# Side-chain replacements in a minibinder against 8-oxo-dGTP diphosphatase

Target, 8-oxo-dGTP diphosphatase: MSELWDLYDECRKPLNKTHIRGVPLLKGEYHIVVNIWTINRDGKILIDKRHPDKKFGGLWECTGGSVTIGEDSITGALRELDEEVGIKATPKELILIHSIRLADRFVDTYIVNKDVDIDSLVLQEEEVTEARFVTLNELDKLCLNNKIIIKERYKMYRDKIALYTR

Starting minibinder: MTEDERKVLAAIDLARNFDGSQDSLERIMDALDAIDWSAVAETPDAQELLGLYDEVQKRMGEDYDDH

A model of the two together, with the target as the first chain:
Amino acid sequence: MSELWDLYDECRKPLNKTHIRGVPLLKGEYHIVVNIWTINRDGKILIDKRHPDKKFGGLWECTGGSVTIGEDSITGALRELDEEVGIKATPKELILIHSIRLADRFVDTYIVNKDVDIDSLVLQEEEVTEARFVTLNELDKLCLNNKIIIKERYKMYRDKIALYTR
Amino acid sequence: MTEDERKVLAAIDLARNFDGSQDSLERIMDALDAIDWSAVAETPDAQELLGLYDEVQKRMGEDYDDH
């Protein structure tokens, strides 16, 4: 079954067009991607290890995915958080820390403060083989060692994440 | 202009002149590694640079946000 996206222009205005994932986007067309950093009571950050059979397998990332047809960014973020790691949050618990336009998408990055135990997570096995809560220092070391997928974007907003790990 | 702002502009030039070769890609990656990203995070040039790099990555067959 094909995943469907709503499209936006370069100013993030709706184009009122739907798009089938896997078909190249045209110049001037953008979809929305969300990234979510879950931070627990101890100030530790949830990271997921990408399944080894996928592109960039074995590297670490935060929760994320494409916003689908009929969703806004927050709704997509809540859905991805539940689907990938089984965390159920509310819109008010999401904190937008970064937005950027890339070649064919906008990426919204959120923090969620949620005191969940690693054992309570329900991982989507096709996507993720492992999850960990790590300290900010450990995440910085992973970034330095090229072990996280979104290294440059992480560096842009890392100081904002740091505020929530105190 | 700060040092990191100048590094961003230089990296933009490298990315715009990407020629499809591994050597060109590696020069871009080295330039990105040299930037203190927190120092330039809010600038339009840093955002443009990441958009240009994303295009380079897609031309090399890499798609980081694919789930």

Every structure and binding outcome here was computed, not measured.

## Design 1: E62G

The starting sequence was the first template, meaning the best design so far. E62G removed the side chain of binder Glu62, which lay against target Phe56 from the binder's C-terminal tail. There was reason to expect much weaker binding. The variant could not be placed reliably on the target. Glycine probably left the aromatic ring uncovered and made the tail floppier.

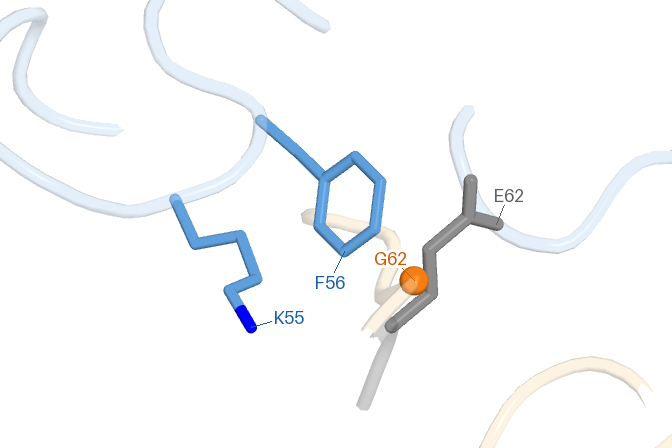
E62G laid onto the template's pose, with the old side chain in gray, the new residue in orange and target Lys55 and Phe56 in blue. These views use one predicted model apiece and draw its polar contacts as dashes; the text goes by what most predictions agree on, which may be fewer bonds.

## Design 2: Y64K

Further along the tail, Y64K replaced a tyrosine that touched target Phe56 and Ile149 and hydrogen-bonded through its backbone to target Arg50. In the prediction, the variant looked like a far worse binder than the template. No dependable binding mode emerged. A flexible, charged lysine was presumably a poor substitute for a broad ring beside hydrophobic residues.

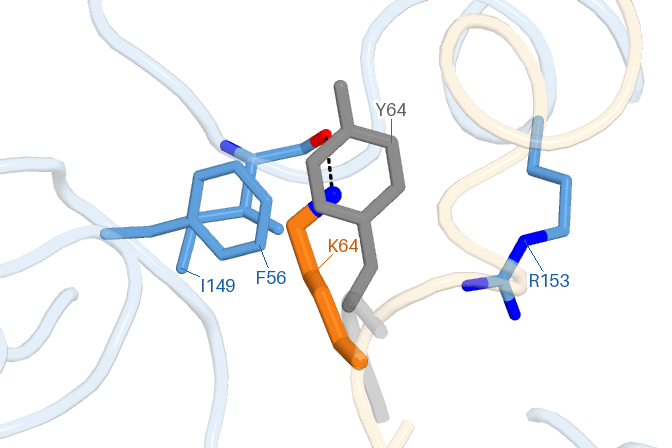
Y64K beside target Phe56, Ile149 and Arg153.

## Design 3: D54E

D54E lengthened Asp54, in the binder's third helix, by one methylene. The aspartate touched target Leu102, hydrogen-bonded to the backbone of target Ala103 and formed a salt bridge with target Arg105, close to the target's like-charged Asp104. Predicted affinity was sharply reduced, and the binder's placement became uncertain. Since the charge was unchanged, the site likely depended on aspartate's exact reach.

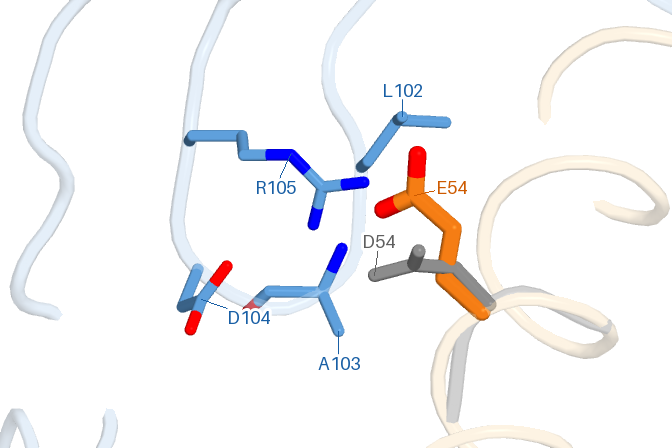
D54E laid onto the template's pose, with target Leu102, Ala103, Asp104 and Arg105.

## Design 4: D33Y

In the binder's second helix, D33Y replaced an aspartate that formed a salt bridge with target Lys151 and sat near target Glu152. With this replacement, engagement was expected to be badly impaired. The modelled complex was too uncertain to read contacts from. Losing the ion pair may have outweighed any relief from the neighboring negative charge.

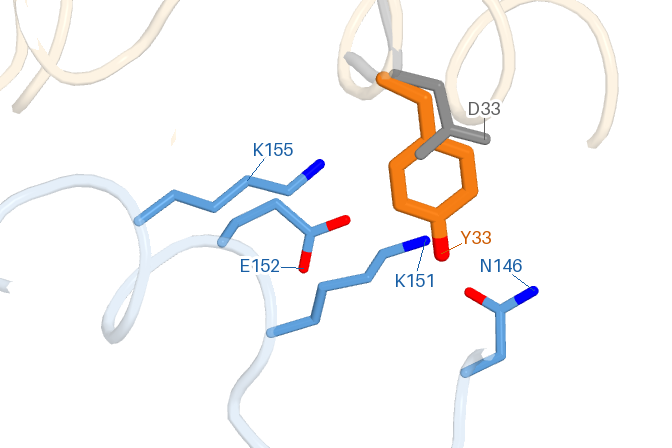
D33Y laid onto the template's pose, near target Lys151, Glu152 and Lys155.

## Design 5: D66Y

D66Y put an aromatic ring at the tail's penultimate position, where Asp66 had made a salt bridge with target Arg21. The calculation gave reason to expect far weaker binding and offered no trustworthy arrangement for the pair. Neutral tyrosine could not keep that bridge, and its bulk may also have been hard to accommodate.

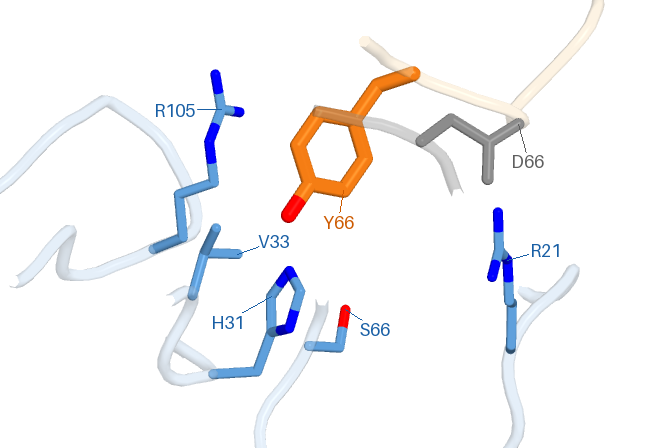
D66Y among target Arg21, His31, Val33, Ser66 and Arg105.

## Design 6: D54P

D54P put proline into the third helix, in place of the aspartate that engaged target Leu102, Ala103 and Arg105. As modelled, this looked like a much poorer binder than the template, with no convincing docked position. Proline lacks both a carboxylate and a backbone amide hydrogen, so it probably gave up the polar contacts and disturbed the helix as well.

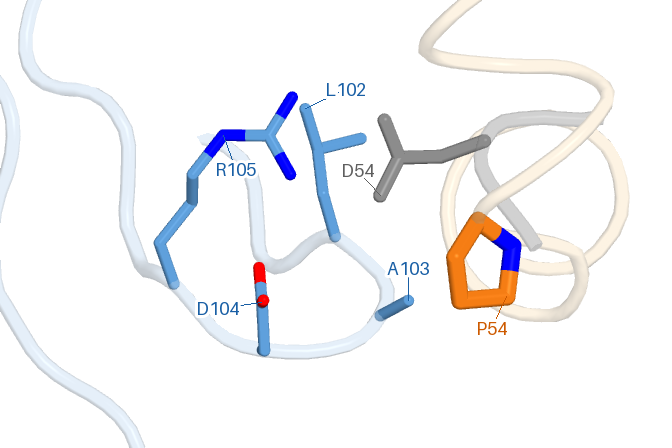
D54P laid onto the template's pose, facing target Leu102 through Arg105.

## Design 7: L50I

L50I swapped a third-helix leucine for its isomer. Leu50 had nestled among target Ile100, Glu152, Arg153 and Met156. Computed affinity was reduced, and the complex was no longer placed with confidence. Isoleucine branches closer to the backbone and favors helices less, so equal hydrophobicity apparently did not ensure an equal fit.

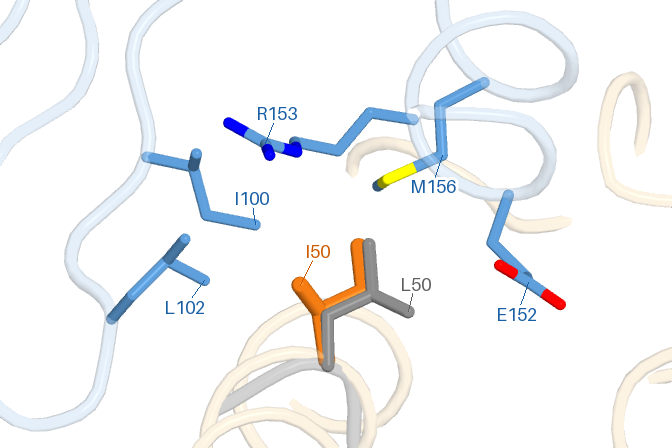
L50I laid onto the template's pose, among target Ile100, Glu152, Arg153 and Met156.

## Design 8: Q47I

Q47I changed a glutamine early in the third helix that only grazed target Ile100 and Met156. With isoleucine there, engagement was predicted to be greatly enhanced, and this design became the template.

Ile47 rested against target Ile100, and the binder shifted. In the tail, Tyr64 gained a hydrogen bond to the backbone of target Ile149 and lost its backbone bond to target Arg50. Binder Asp65 traded its contact and salt bridge with target Arg105 for a bridge to target Arg21, while binder Asp66 gained one to target Arg50. A better hydrophobic match likely helped, though some of the benefit may have come through the rearranged tail.

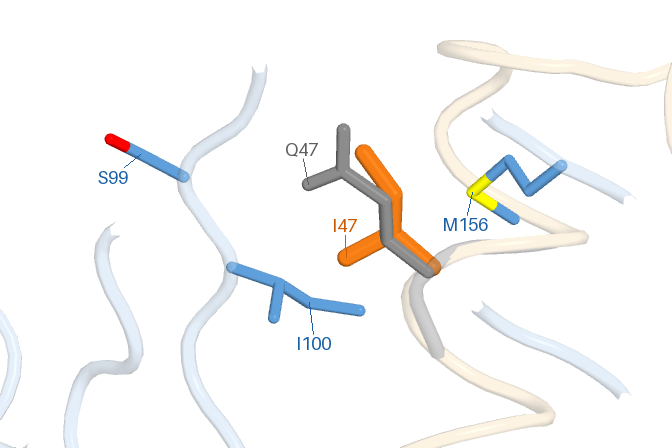
Q47I beside target Ser99, Ile100 and Met156.

## Design 9: I47E

I47E exchanged the new isoleucine, with its contact to target Ile100, for glutamate. Binding was expected to be much weaker than the template's. No reliable complex was obtained. A carboxylate is costly to strip of water, which plausibly made it a bad neighbor for this nonpolar patch.

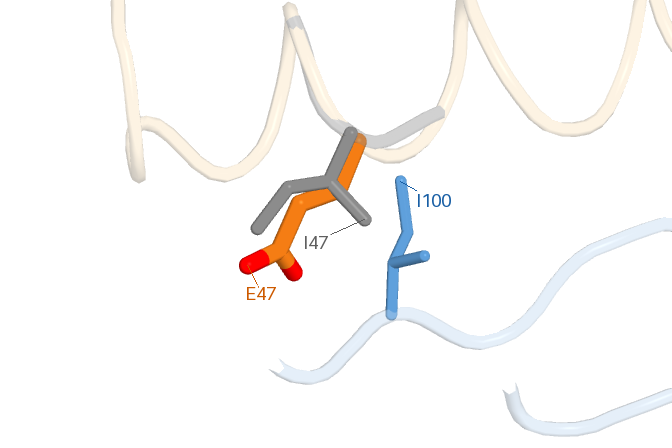
I47E laid onto the template's pose, next to target Ile100.

## Design 10: K58T

Late in the third helix, K58T shortened a lysine that touched target Ala103 and Asp104, forming a salt bridge with the latter despite target Arg105 nearby. The variant looked far worse than the template in the prediction, and its position on the target was unresolved. Threonine had neither the charge nor the length for that bridge, which probably explained the loss.

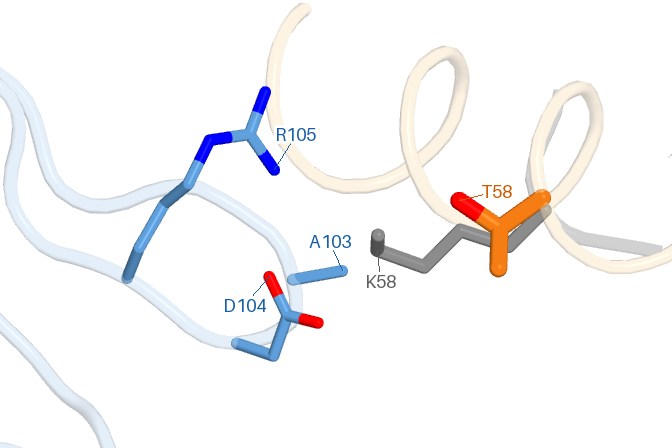
K58T laid onto the template's pose, with target Ala103, Asp104 and Arg105.

## Design 11: H67S

H67S trimmed the binder's last residue. On the target, this histidine had contacted Asn35, Glu61, Gly64 and Ile149, hydrogen-bonded to the backbone of Cys62, and used its own backbone to bond to Arg153. Modelled affinity fell steeply, and no credible placement remained. Serine was likely too small to fill the ring's space or reach the same backbone partner.

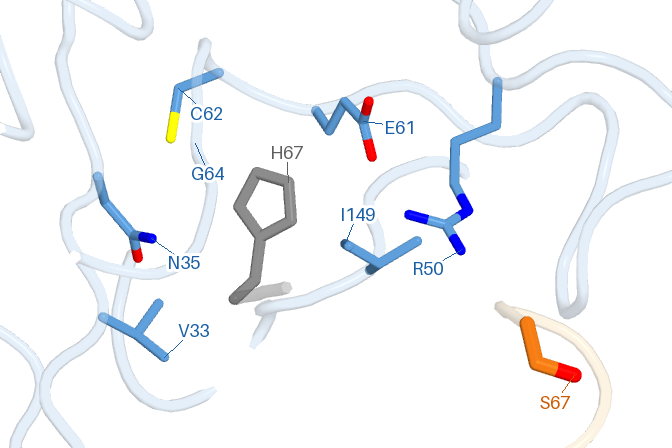
H67S laid onto the template's pose, among target Asn35, Glu61, Cys62, Gly64 and Ile149.

## Design 12: E62L

E62L put leucine where the tail's glutamate leaned on target Phe56. With this replacement, engagement was expected to be enhanced, and the design became the template, carrying both Q47I and E62L.

Leu62 kept the Phe56 contact. Binder Lys58 no longer touched target Ala103 or sat close to target Arg105. Together with the glycine result, this suggested that position 62 needed a side chain to cover the ring, and that a nonpolar one did the job better.

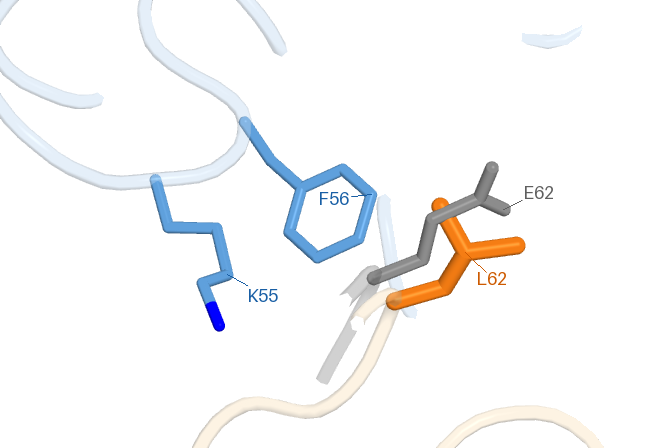
E62L beside target Lys55 and Phe56.

## Design 13: D63S

D63S neutralized a tail aspartate that held target Lys55 by both a salt bridge and a backbone hydrogen bond. There was reason to expect neither stronger nor weaker binding, so the template kept Asp63.

Ser63 retained the backbone bond without the bridge, and binder His67 lost a backbone hydrogen bond to target Arg105. The charge at position 63 seemed dispensable, perhaps because water competed well for this ion pair.

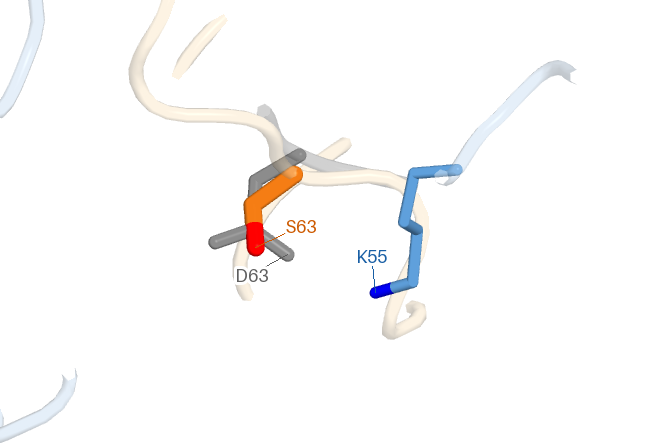
D63S next to target Lys55.

## Design 14: K58R

K58R offered a different positive side chain where the third helix's lysine paired with target Asp104. By prediction, the variant looked about as good a binder as the template, and it was not carried forward. Arg58 kept the salt bridge and also lay against Asp104. Set beside K58T, this suggested that a long, positive side chain mattered more than which one was used.

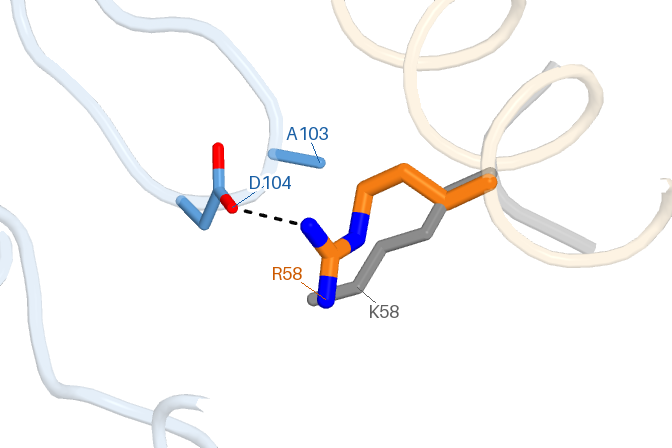
K58R beside target Ala103 and Asp104.

## Design 15: L50Y

L50Y enlarged the third-helix leucine seated among target Ile100, Glu152, Arg153 and Met156. Predicted affinity was greatly reduced.

Tyr50 found no consistent partner, and the binder shifted. Its Trp37 lost contact with target Glu152, its Asp54 no longer rested against target Ala103, and its Asp63 lost the backbone bond to target Lys55. New contacts from binder Tyr64 to target Ile149 and from the backbone of binder His67 to target Arg21 did not compensate. As with isoleucine, the likely problem was a shape mismatch at a site suited to leucine.

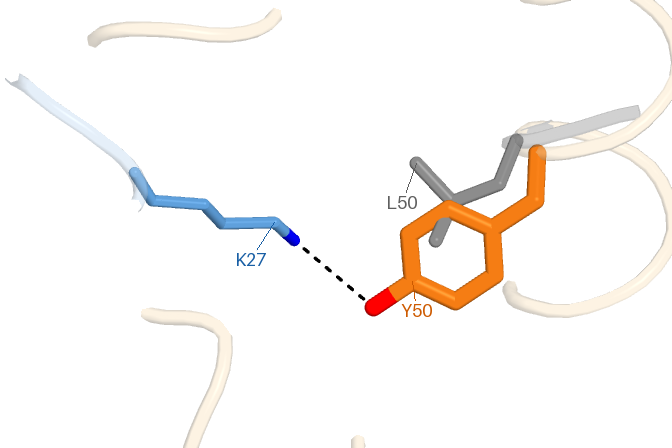
L50Y with the template laid onto the new pose, showing target Lys27.

## Design 16: D33R

D33R reversed the charge of the second-helix aspartate that paired with target Lys151 beside target Glu152. With arginine there, engagement was predicted to be severely impaired.

The binder adopted a different pose, in which Arg33 hydrogen-bonded to the backbone of target Pro24 and touched target Leu26. Both tyrosine and arginine removed the acidic partner of Lys151, so that pairing probably helped orient the binder.

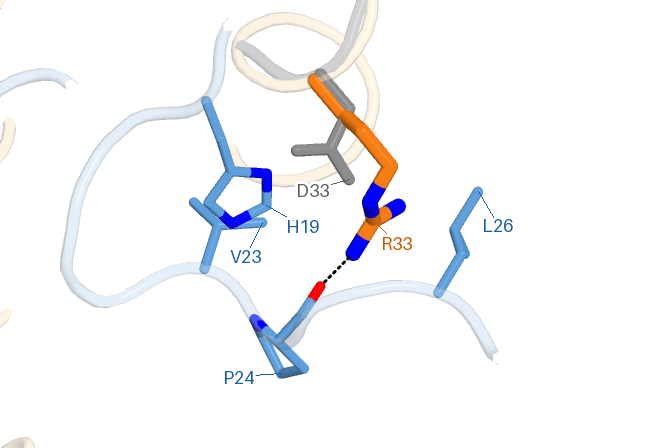
D33R with the template laid onto the new pose, near target His19, Val23, Pro24 and Leu26.

## Design 17: D54L

D54L substituted a similarly branched but nonpolar side chain for the third-helix aspartate that touched target Leu102 and Ala103, bonded to the latter's backbone and paired with target Arg105. Much weaker binding was expected.

Leu54 merely rested against Arg105. Binder Glu42 lost its salt bridge to target Lys160, and binder Leu50 lost contact with target Ile100 and Glu152, although binder Tyr64 gained contact with target Ile149. With the glutamate and proline results, this pointed to a need for both negative charge and short reach.

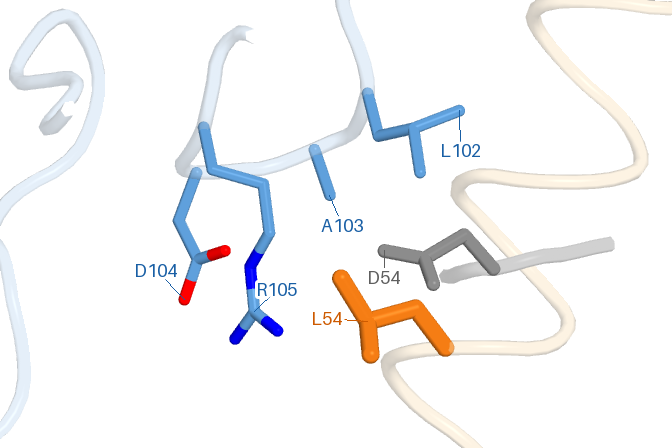
D54L facing target Leu102, Ala103, Asp104 and Arg105.

## Design 18: I47Y

I47Y placed an aromatic ring where the third helix's isoleucine touched target Ile100. In the model, the variant looked like a better binder than the template, and it was kept.

Tyr47 lay against target His98, Ile100 and Met156 and hydrogen-bonded to His98. It probably covered more of the patch than isoleucine or glutamine had, while adding a polar contact without glutamate's charge.

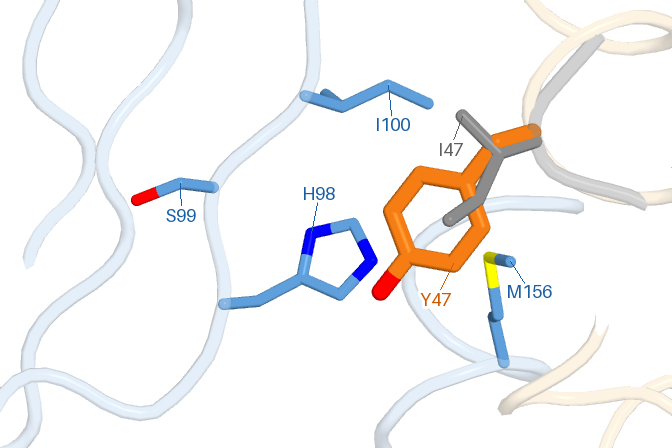
I47Y among target His98, Ser99, Ile100 and Met156.

## The final design and what the target wants

The best design overall carried Tyr47 and Leu62 (Q47Y and E62L relative to the start) and was predicted to bind far better than the starting minibinder.

Final sequence: MTEDERKVLAAIDLARNFDGSQDSLERIMDALDAIDWSAVAETPDAYELLGLYDEVQKRMGLDYDDH

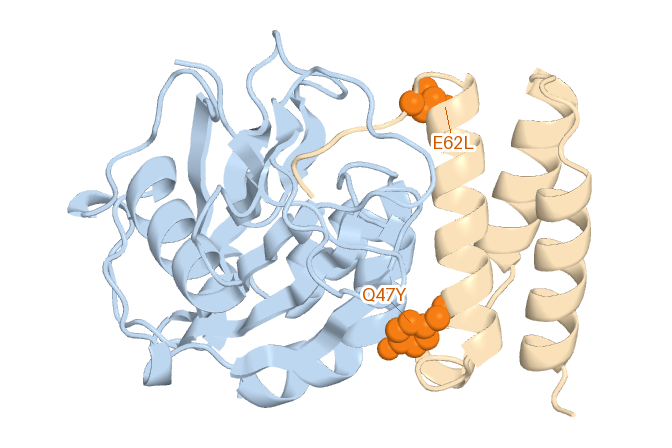
The final complex, with the target in pale blue, the binder in pale orange and the changed side chains, Tyr47 and Leu62, as orange spheres.

On the binder's helices, the predictions favored a large, mostly nonpolar residue at 47 against target Ile100, with tyrosine the best of those tried, and leucine at 50. They also favored aspartate at 33 for target Lys151, aspartate at 54 for target Arg105 and the Ala103 backbone, and lysine or arginine at 58 for target Asp104.

In the tail, they favored leucine at 62 and tyrosine at 64 around target Phe56, and histidine at 67 near target Asn35 and Cys62. Aspartate was preferred at 66, where it finally paired with target Arg50 and Lys54, while position 63 tolerated serine. Binder Trp37, Glu42 and Asp65 also made contacts but were never varied, so their preferences remained unknown.

The predictions argued against a negative charge at 47, lysine in place of the ring at 64, small residues at 58, 62 or 67, and removal of the acids at 33, 54 or 66. Even the conservative D54E and L50I were disfavored, suggesting that those sites needed a matching shape as well as matching chemistry.